User: What chemical problem does this site on the MltA-interacting protein from Duganella pose for a nanobody?

Advisor: The surface mixes nonpolar side chains, charged groups and exposed backbone. A binder has to cover the nonpolar parts while supplying partners for the polar groups it takes away from water. All structures and changes in binding here come from prediction, not measurement.

User: These are the sequences, with the nanobody numbered sequentially rather than by an antibody scheme.

Target: MRFSLNFNLKLAPLFATLCAVGAAGHAAAQAAPEGTLVGIGIGYVPEYAGADDNHFVGVPIVDHSFGNGFFASTRRGLGYQTAAGGFGLSAALTYGGKRDEHKRNFGAGSDDLRGMGNVSGGALALLTATYKVGTIGLSLSTAQALSRRENGSTYTIGASTPFYTSATDQLSFNAAAVYGDNKHAQTYYGVTAAQSARSGYGSYRAERGFENINVGVSWNHAIDARWSVTSAASATRLVGDAADSPLTKRKTTPMVTTGLVYKF

Starting nanobody: QVQLVESGGGLVQAGGTLKLSCAASGSIASIDYLAWYRQAPGKQRELVASISSFDKIDYADSVKGRFTISKDNAENTLYLRMNSLKPEDTAVYYCKAAKFYQPYSDQYWGQGTQVTVSS

Co-folded model of the target and the binder:
């Protein structure tokens, strides 16, 4: 039984996506120093990929970097990071991919999915490579389903750059595109004949390809030496087979997140 | 993590020149924001000059044309060259660095160096 990983990481896919767009290019190129963060994050995000309703989610932030490259985090999972010469690599284990056919207080799910069945979450391996060119951080990452292999795999390319930096504030542009394999596309955007009979949605086959593009602005604000506020506003556009899915009620969806973090 | 140590302050006559240095214990090439601040007696600490993203340099209006901020990444040192000093430039000068990580930042201050400009 995987109590702590399941509890801590049921929300990780939503927050990992939101945070990774803003952080991946900078964090991996500048290996995080040893230390502990605690905090809380709140987001206004779609109920599921393609939903026409957003809902509030909240997530505890607990993040410890051990100084030798290893880390344990409610956001990043359990893993290892290294960086040299503008190049960064990380590997982590996390949990994600859950989507309920009923509305959830925390995580993906909507009553609009009634009859589709639940998509169970499982262990994910996250691998990320980053490279910094001037102020621009580039990233390539993959999320590989380990315990729920039927959920498939995704690949993300991303870019970020600060456009304003002061003593206490940094604002950055962020962009990413997500590619899903056949299993991921069918699991999250497809409708099988059995699902169609139960839900009333039309049968649909979704094949591998780009599933979305995200663009946004992130804001990192230092209140003082220990307290920070981190926020992001973004829009995700579903594309390709994800956009054409019967489950997709809104193709372009805004998202807003904010978090309050204490550095020990 | 990063310690900042200022030097180069002292007493100088009006019209004189000083060069302040701020030595960092680590690499400044990876720092997102480097700046000099000053605090005169009875006043709030104020920005004097900064180097930020894209090597953008900003100066307070009161020091434009007289002060020059620079850095040396190989020596991990931030500089402030102060020309045409005025008595109103008398203050403790502080070096500041900030490095932004998602979801937080590290903020570093030096201990300060006294600059006194006599009339």
């Amino acid at each position: 039984m995987r109590f702590s990983l399941n509890f801590n990481l049921k929300l990780a896919p939503l927050f990992a996506t939101l945070c990774a767009v803003g952080a991946a290019g900078h964090a991996a190129a500048q290996a995080a120093p040893e230390g502990t963060l605690v905090g809380i994050g709140i987001g206004y995000v779609p109920e599921y990929a393609g939903a026409d309703d957003n809902h509030f989610v909240g997530v505890p932030i607990v993040d410890h970097s051990f100084g030798n490259g290893f880390f344990a985090s409610t956001r990043r999972g359990l893993g290892y990071q290294t960086a040299a010469g503008g190049f960064g690599l990380s590997a982590a284990l996390t949990y994600g991919g859950k989507r309920d056919e009923h509305k959830r207080n925390f995580g993906a799910g909507s009553d609009d999915l009634r009859g589709m069945g639940n998509v169970s979450g499982g262990a994910l391996a996250l691998l990320t490579a980053t490279y910094k060119v001037g102020t621009i951080g580039l990233s390539l990452s993959t999320a590989q389903a380990l315990s729920r292999r039927e959920n498939g795999s995704t690949y993300t390319i991303g870019a970020s750059t600060p456009f304003y930096t002061s003593a206490t504030d940094q604002l950055s542009f962020n962009a990413a595109a997500v590619y899903g394999d056949n299993k991921h596309a069918q699991t999250y955007y497809g409708v099988t004949a059995a699902q169609s009979a139960r839900s009333g949605y039309g049968s649909y086959r979704a094949e591998r390809g780009f599933e979305n593009i995200n663009v946004g602005v992130s804001w990192n604000h230092a209140i003082d030496a220990r307290w920070s506020v981190t926020s992001a506003a973004s829009a995700t556009r579903l594309v390709g087979d994800a956009a054409d899915s019967p489950l997709t009620k809104r193709k372009t969806t805004p998202m807003v997140t904010t978090g309050l973090v204490y550095k020990f | 993590q990063v310690q900042l140590v200022e030097s180069g302050g002292g007493l100088v006559q009006a019209g004189g020149t000083l060069k302040l240095s701020c030595a960092a214990s680590g690499s400044i090439a990876s720092i997102d924001y480097l700046a000099w601040y000053r605090q005169a007696p009875g006043k709030q600490r104020e920005l004097v000059a900064s180097i930020s993203s894209f090597d953008k340099i900003d100066y307070a209006d009161s020091v434009k044309g007289r002060f020059t901020i620079s850095k040396d990444n190989a020596e991990n040192t931030l500089y402030l060259r102060m020309n045409s000093l005025k008595p109103e430039d008398t203050a403790v000068y502080y070096c500041k660095a900030a490095k932004f990580y998602q979801p937080y930042s590290d903020q570093y201050w030096g201990q300060g160096t006294q600059v006194t400009v006599s009339s």

The starting nanobody is the first reference. What happens with F54Y+A98K+Y101G+S105R?

Advisor: Predicted binding is greatly reduced, and no reliable pose emerges. In the reference, CDR2's F54 rests on target T135 and P162, while CDR3's Y101 meets target P33 and hydrogen-bonds through its backbone to N220. A98 and S105 only graze the target. Long cations there may crowd the interface, and glycine may loosen the loop, but the four effects cannot be separated.

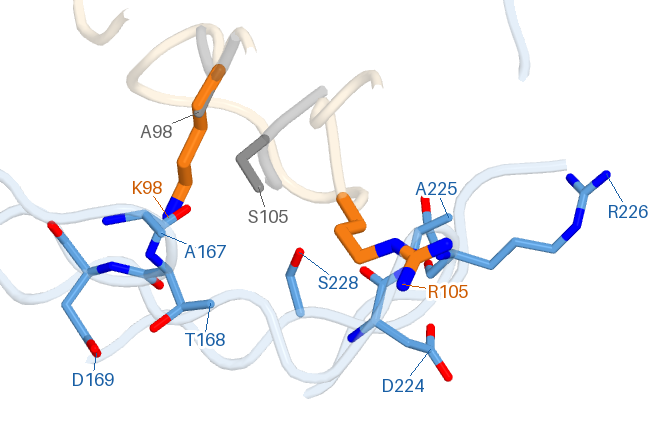
S105R and A98K laid onto the reference pose near target A167, D169, D224 and S228, with old side chains gray, new ones orange and target residues blue. The close-ups each come from a single predicted structure, whose polar contacts are dashed; the discussion ignores those that don't recur across predictions.

User: What about Q107N, in CDR3?

Advisor: It reduces predicted binding. Q107 hydrogen-bonds to the backbone of target A167, whereas asparagine hardly reaches that residue. The same amide on an arm one carbon shorter probably falls short.

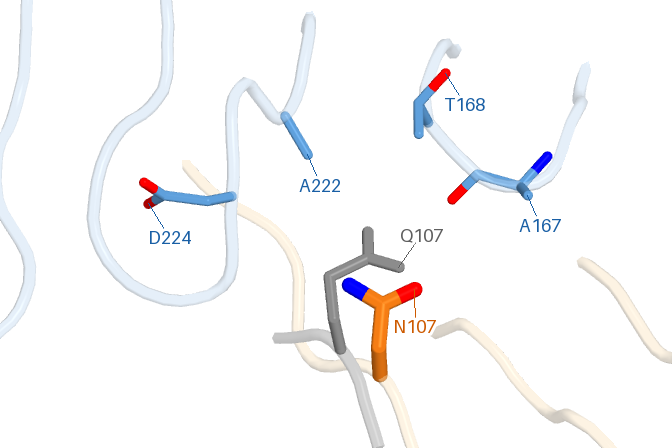
Q107N beside target A167, T168, A222 and D224.

User: And D32W+S52A+F100L+Y104F?

Advisor: Predicted binding is sharply reduced, with no dependable pose. D32 and S52 had only marginal contacts, but F100 lay across target T165, T168, D169, Q170 and N220, and Y104 against L37 and K263. Losing a ring at 100, losing a hydroxyl at 104 or adding bulk at 32 could each contribute.

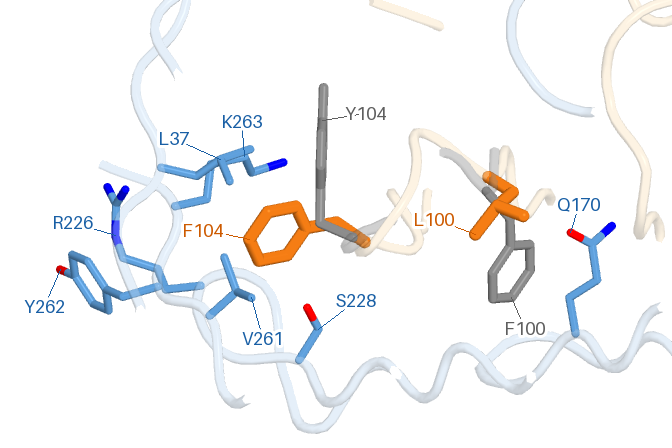
Y104F and F100L with target L37, Q170, V261 and K263.

User: How does Y33A, in CDR1, fare?

Advisor: Predicted binding is essentially unchanged. Tyrosine covers target T165, S166 and A167, while alanine keeps only S166. Binder Q107 loses its bond to the A167 backbone, but K96 gains one and A98 settles against that residue, which may compensate. The reference keeps tyrosine.

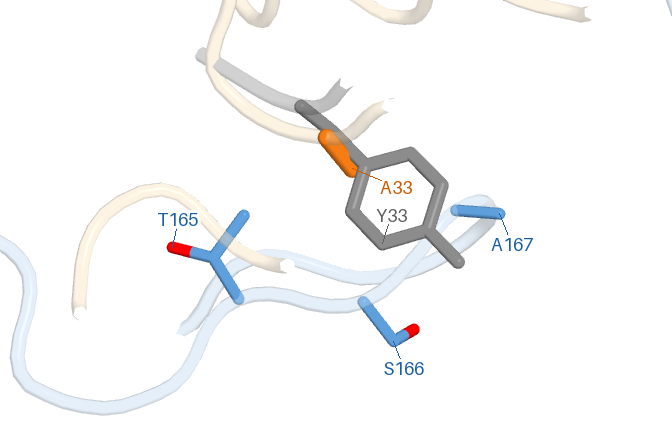
Y33A next to target T165, S166 and A167.

User: What does Y33R+A98V+Y104F+Q107F do?

Advisor: This mutant has strongly reduced predicted binding and no trustworthy pose. Binder positions 33, 98 and 107 all border target A167, so new charge and bulk converge on one spot, and phenylalanine cannot make Q107's side-chain hydrogen bond. Y104F appears again, but never alone, so its share is unknown.

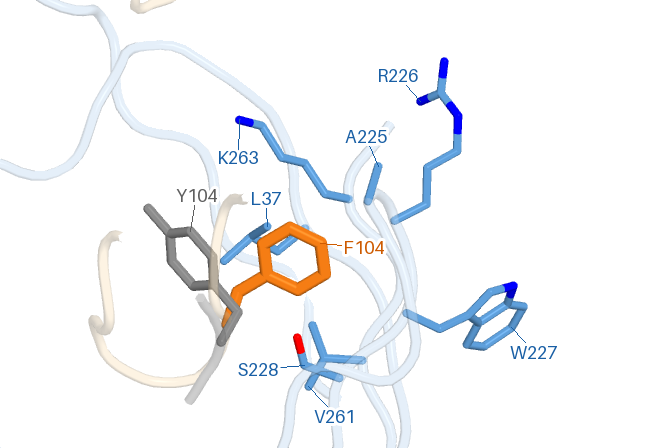
Y104F among target L37, S228, V261 and K263.

User: And D106E, in CDR3?

Advisor: It leaves predicted binding about the same. Both acids form a salt bridge with target K263, suggesting that charge matters more than length. Glutamate adds packing on that lysine and binder S105 gains a backbone bond to target S228, but binder S53 loses its bond to T165. D106 stays.

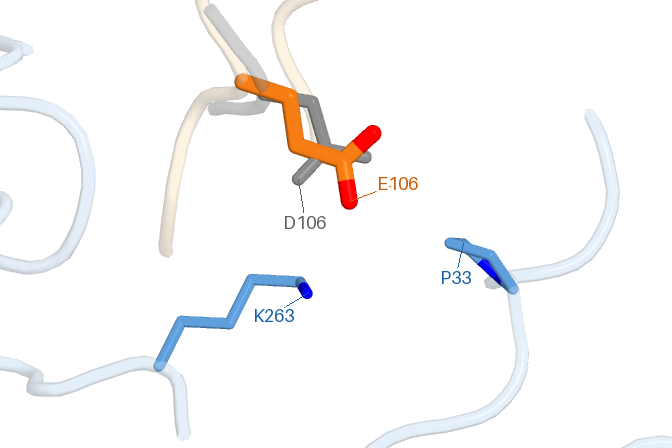
D106E with target P33 and K263.

User: What about F54N, in CDR2?

Advisor: Predicted binding is effectively unchanged. The ring lay on target T135 and P162, while asparagine just brushes T135. The contacts don't explain why that loss costs so little. F54 is retained.

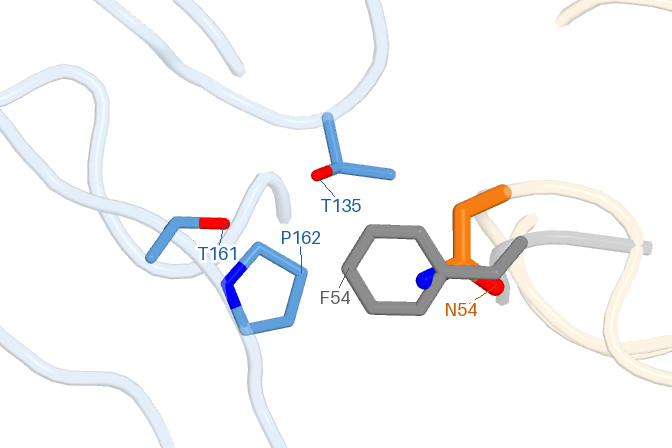
F54N near target T135, T161 and P162.

User: And next door, S53M?

Advisor: Predicted binding is improved. Serine's hydrogen bond to target T165 gives way to methionine packing on T135 and P162, and binder F54 now also reaches target Y164. A flexible nonpolar chain covering proline and threonine probably earns more than a polar bond that water can replace. This mutant becomes the reference.

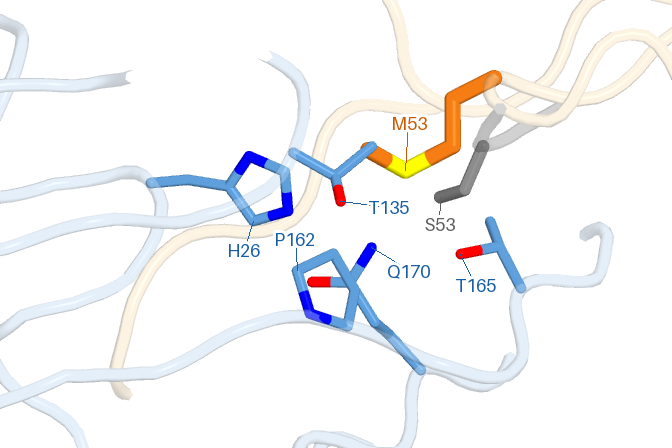
S53M with target T135, P162 and T165.

User: On that reference, what does Y33V do?

Advisor: It leaves predicted binding nearly unchanged. Valine touches the same target residues, T165, S166 and A167. As with alanine, binder K96 gains a bond to the A167 backbone and Q107 loses one, here switching to target D224. A ring seems unnecessary at 33, though the reference keeps it.

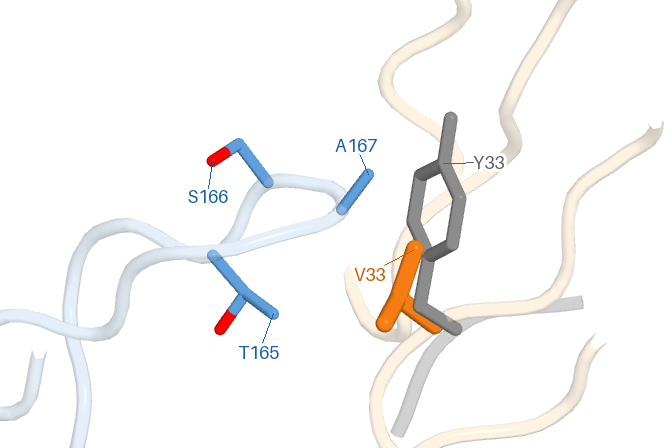
Y33V beside target T165, S166 and A167.

User: How about D32S+K99R+F100H+P103A?

Advisor: Predicted binding is reduced by a wide margin. S32 gains a hydrogen bond to target Q170, and H100 bonds to H26 and the S166 backbone, but H100 no longer packs on T165 or N220. R99 loses the bond K99 makes to target Q30. Proline at 103 nestled against target L37, R75, T230 and V261, which alanine scarcely reaches. Lost packing may outweigh the new bonds, though no substitution is isolated.

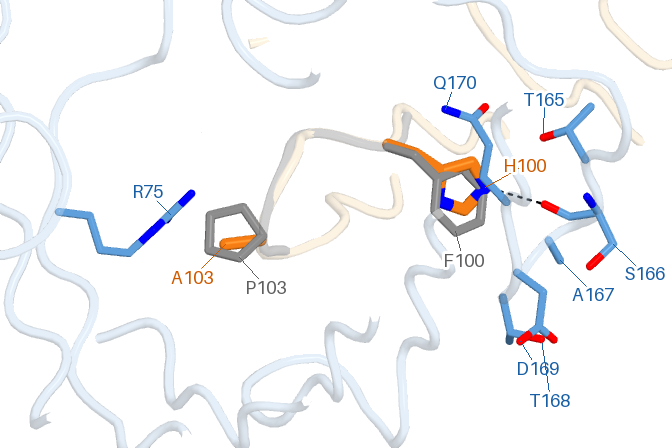
F100H and P103A with target R75 and the stretch from T165 to Q170.

User: And I28T+Y33V+M53S+F54E?

Advisor: Here predicted binding is heavily reduced. Position 28 has no lasting contact either way, and Y33V alone was neutral. M53S undoes the earlier gain, leaving serine without a steady partner. Glutamate keeps only target T135, where F54 also covered P162, F163 and Y164. Stripping both nonpolar side chains and placing a charge by this patch is a plausible cause.

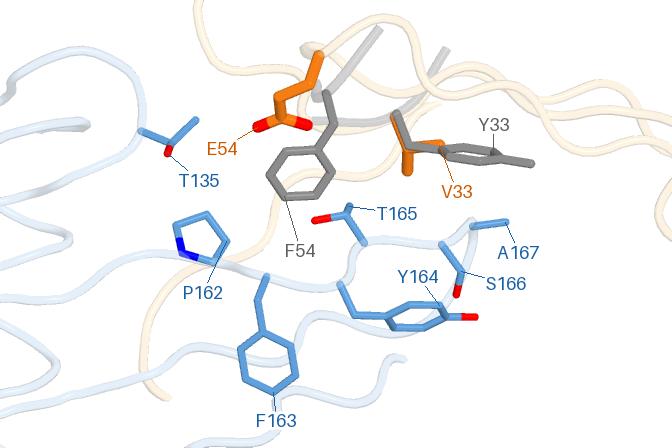
Y33V and F54E with target T135 and the stretch from P162 to A167.

User: What comes of S52T+F100Y+Q102E+P103L?

Advisor: The combination improves predicted binding. Y100 keeps most of the ring's packing and adds hydrogen bonds to the target backbone from S166 to D169, as its new hydroxyl would allow. E102 trades glutamine's bond to target T230 for a salt bridge with R75 and a bond to the A23 backbone. L103 occupies proline's site on target L37, R75, T230 and V261, while T52, like serine, only skims T165. The new polar partners may explain the gain, but credit belongs to the group. All four enter the reference.

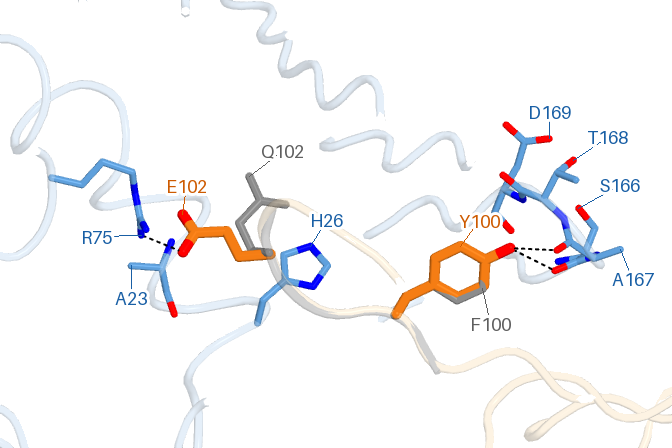
F100Y and Q102E with target A23, R75 and S166 to D169.

User: What about Y101W, in CDR3?

Advisor: Predicted binding stays about level. Tryptophan adds packing on target Q30, A32 and P33, without evident benefit. Both residues keep the bond to target N220, which uses the binder's backbone and so needs no particular ring. Y101 stays.

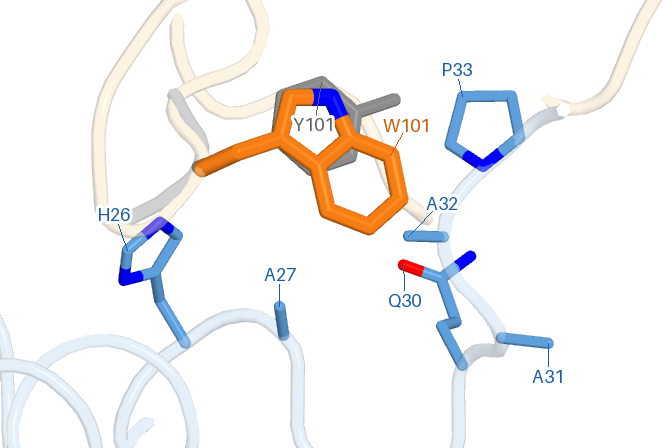
Y101W near target Q30, A32 and P33.

User: And Y33T+Y100D+Y104V+D106E?

Advisor: Predicted binding is severely reduced, and the pose cannot be trusted. D106E was neutral alone and position 33 tolerated smaller residues, so suspicion falls on the CDR3 tyrosines. Aspartate gives up Y100's ring and brings negative charge near target D169, while valine offers less surface than Y104 to target L37 and K263.

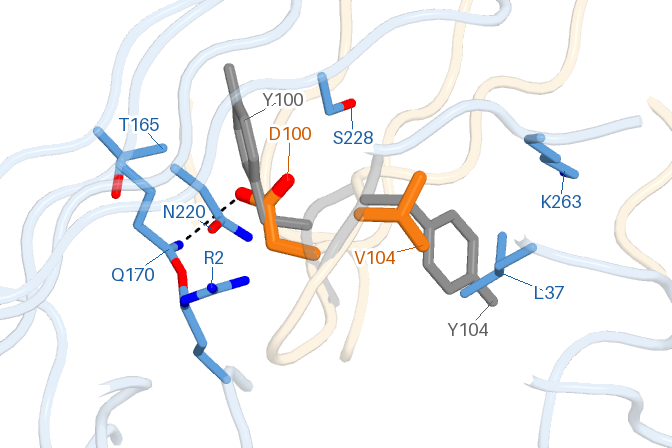
Y100D and Y104V with target L37, Q170, N220 and K263.

User: Which design is best overall?

Advisor: The one carrying S52T+S53M+F100Y+Q102E+P103L. Its predicted binding is greatly improved over the start, and its interface is modelled with confidence.

Final nanobody: QVQLVESGGGLVQAGGTLKLSCAASGSIASIDYLAWYRQAPGKQRELVASITMFDKIDYADSVKGRFTISKDNAENTLYLRMNSLKPEDTAVYYCKAAKYYELYSDQYWGQGTQVTVSS

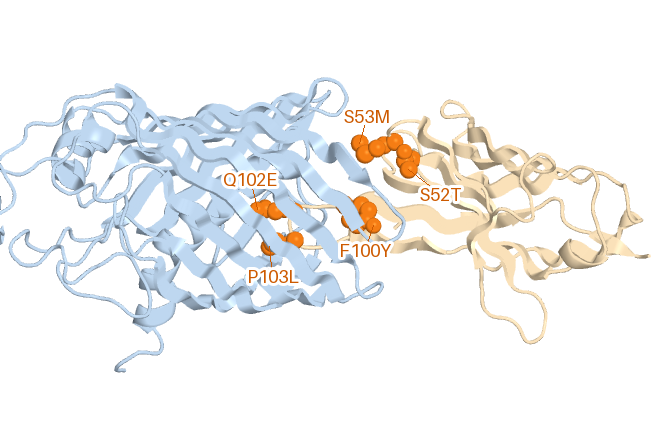
The final complex, with the target pale blue, the binder pale orange and side chains that differ from the start as orange spheres.

User: So what does this target want from a binder?

Advisor: The predictions favor an interface carried by CDR3. That means tyrosine at 100 against the target's S166 to D169 backbone, an acid at 102 for target R75, a nonpolar residue such as leucine at 103 against L37 and V261, and tyrosine at 104 beside L37 and K263. These preferences come from combined substitutions, so they are less certain individually.

Single substitutions favor methionine at 53 on target T135 and P162 and the reach of glutamine at 107. They allow either acid at 106 for target K263, smaller residues at 33 and either tyrosine or tryptophan at 101.

The predictions argue against shortening 107 and, more tentatively, against shrinking 100, 103 or 104, making both 53 and 54 polar, or crowding target A167 with bulk and positive charge.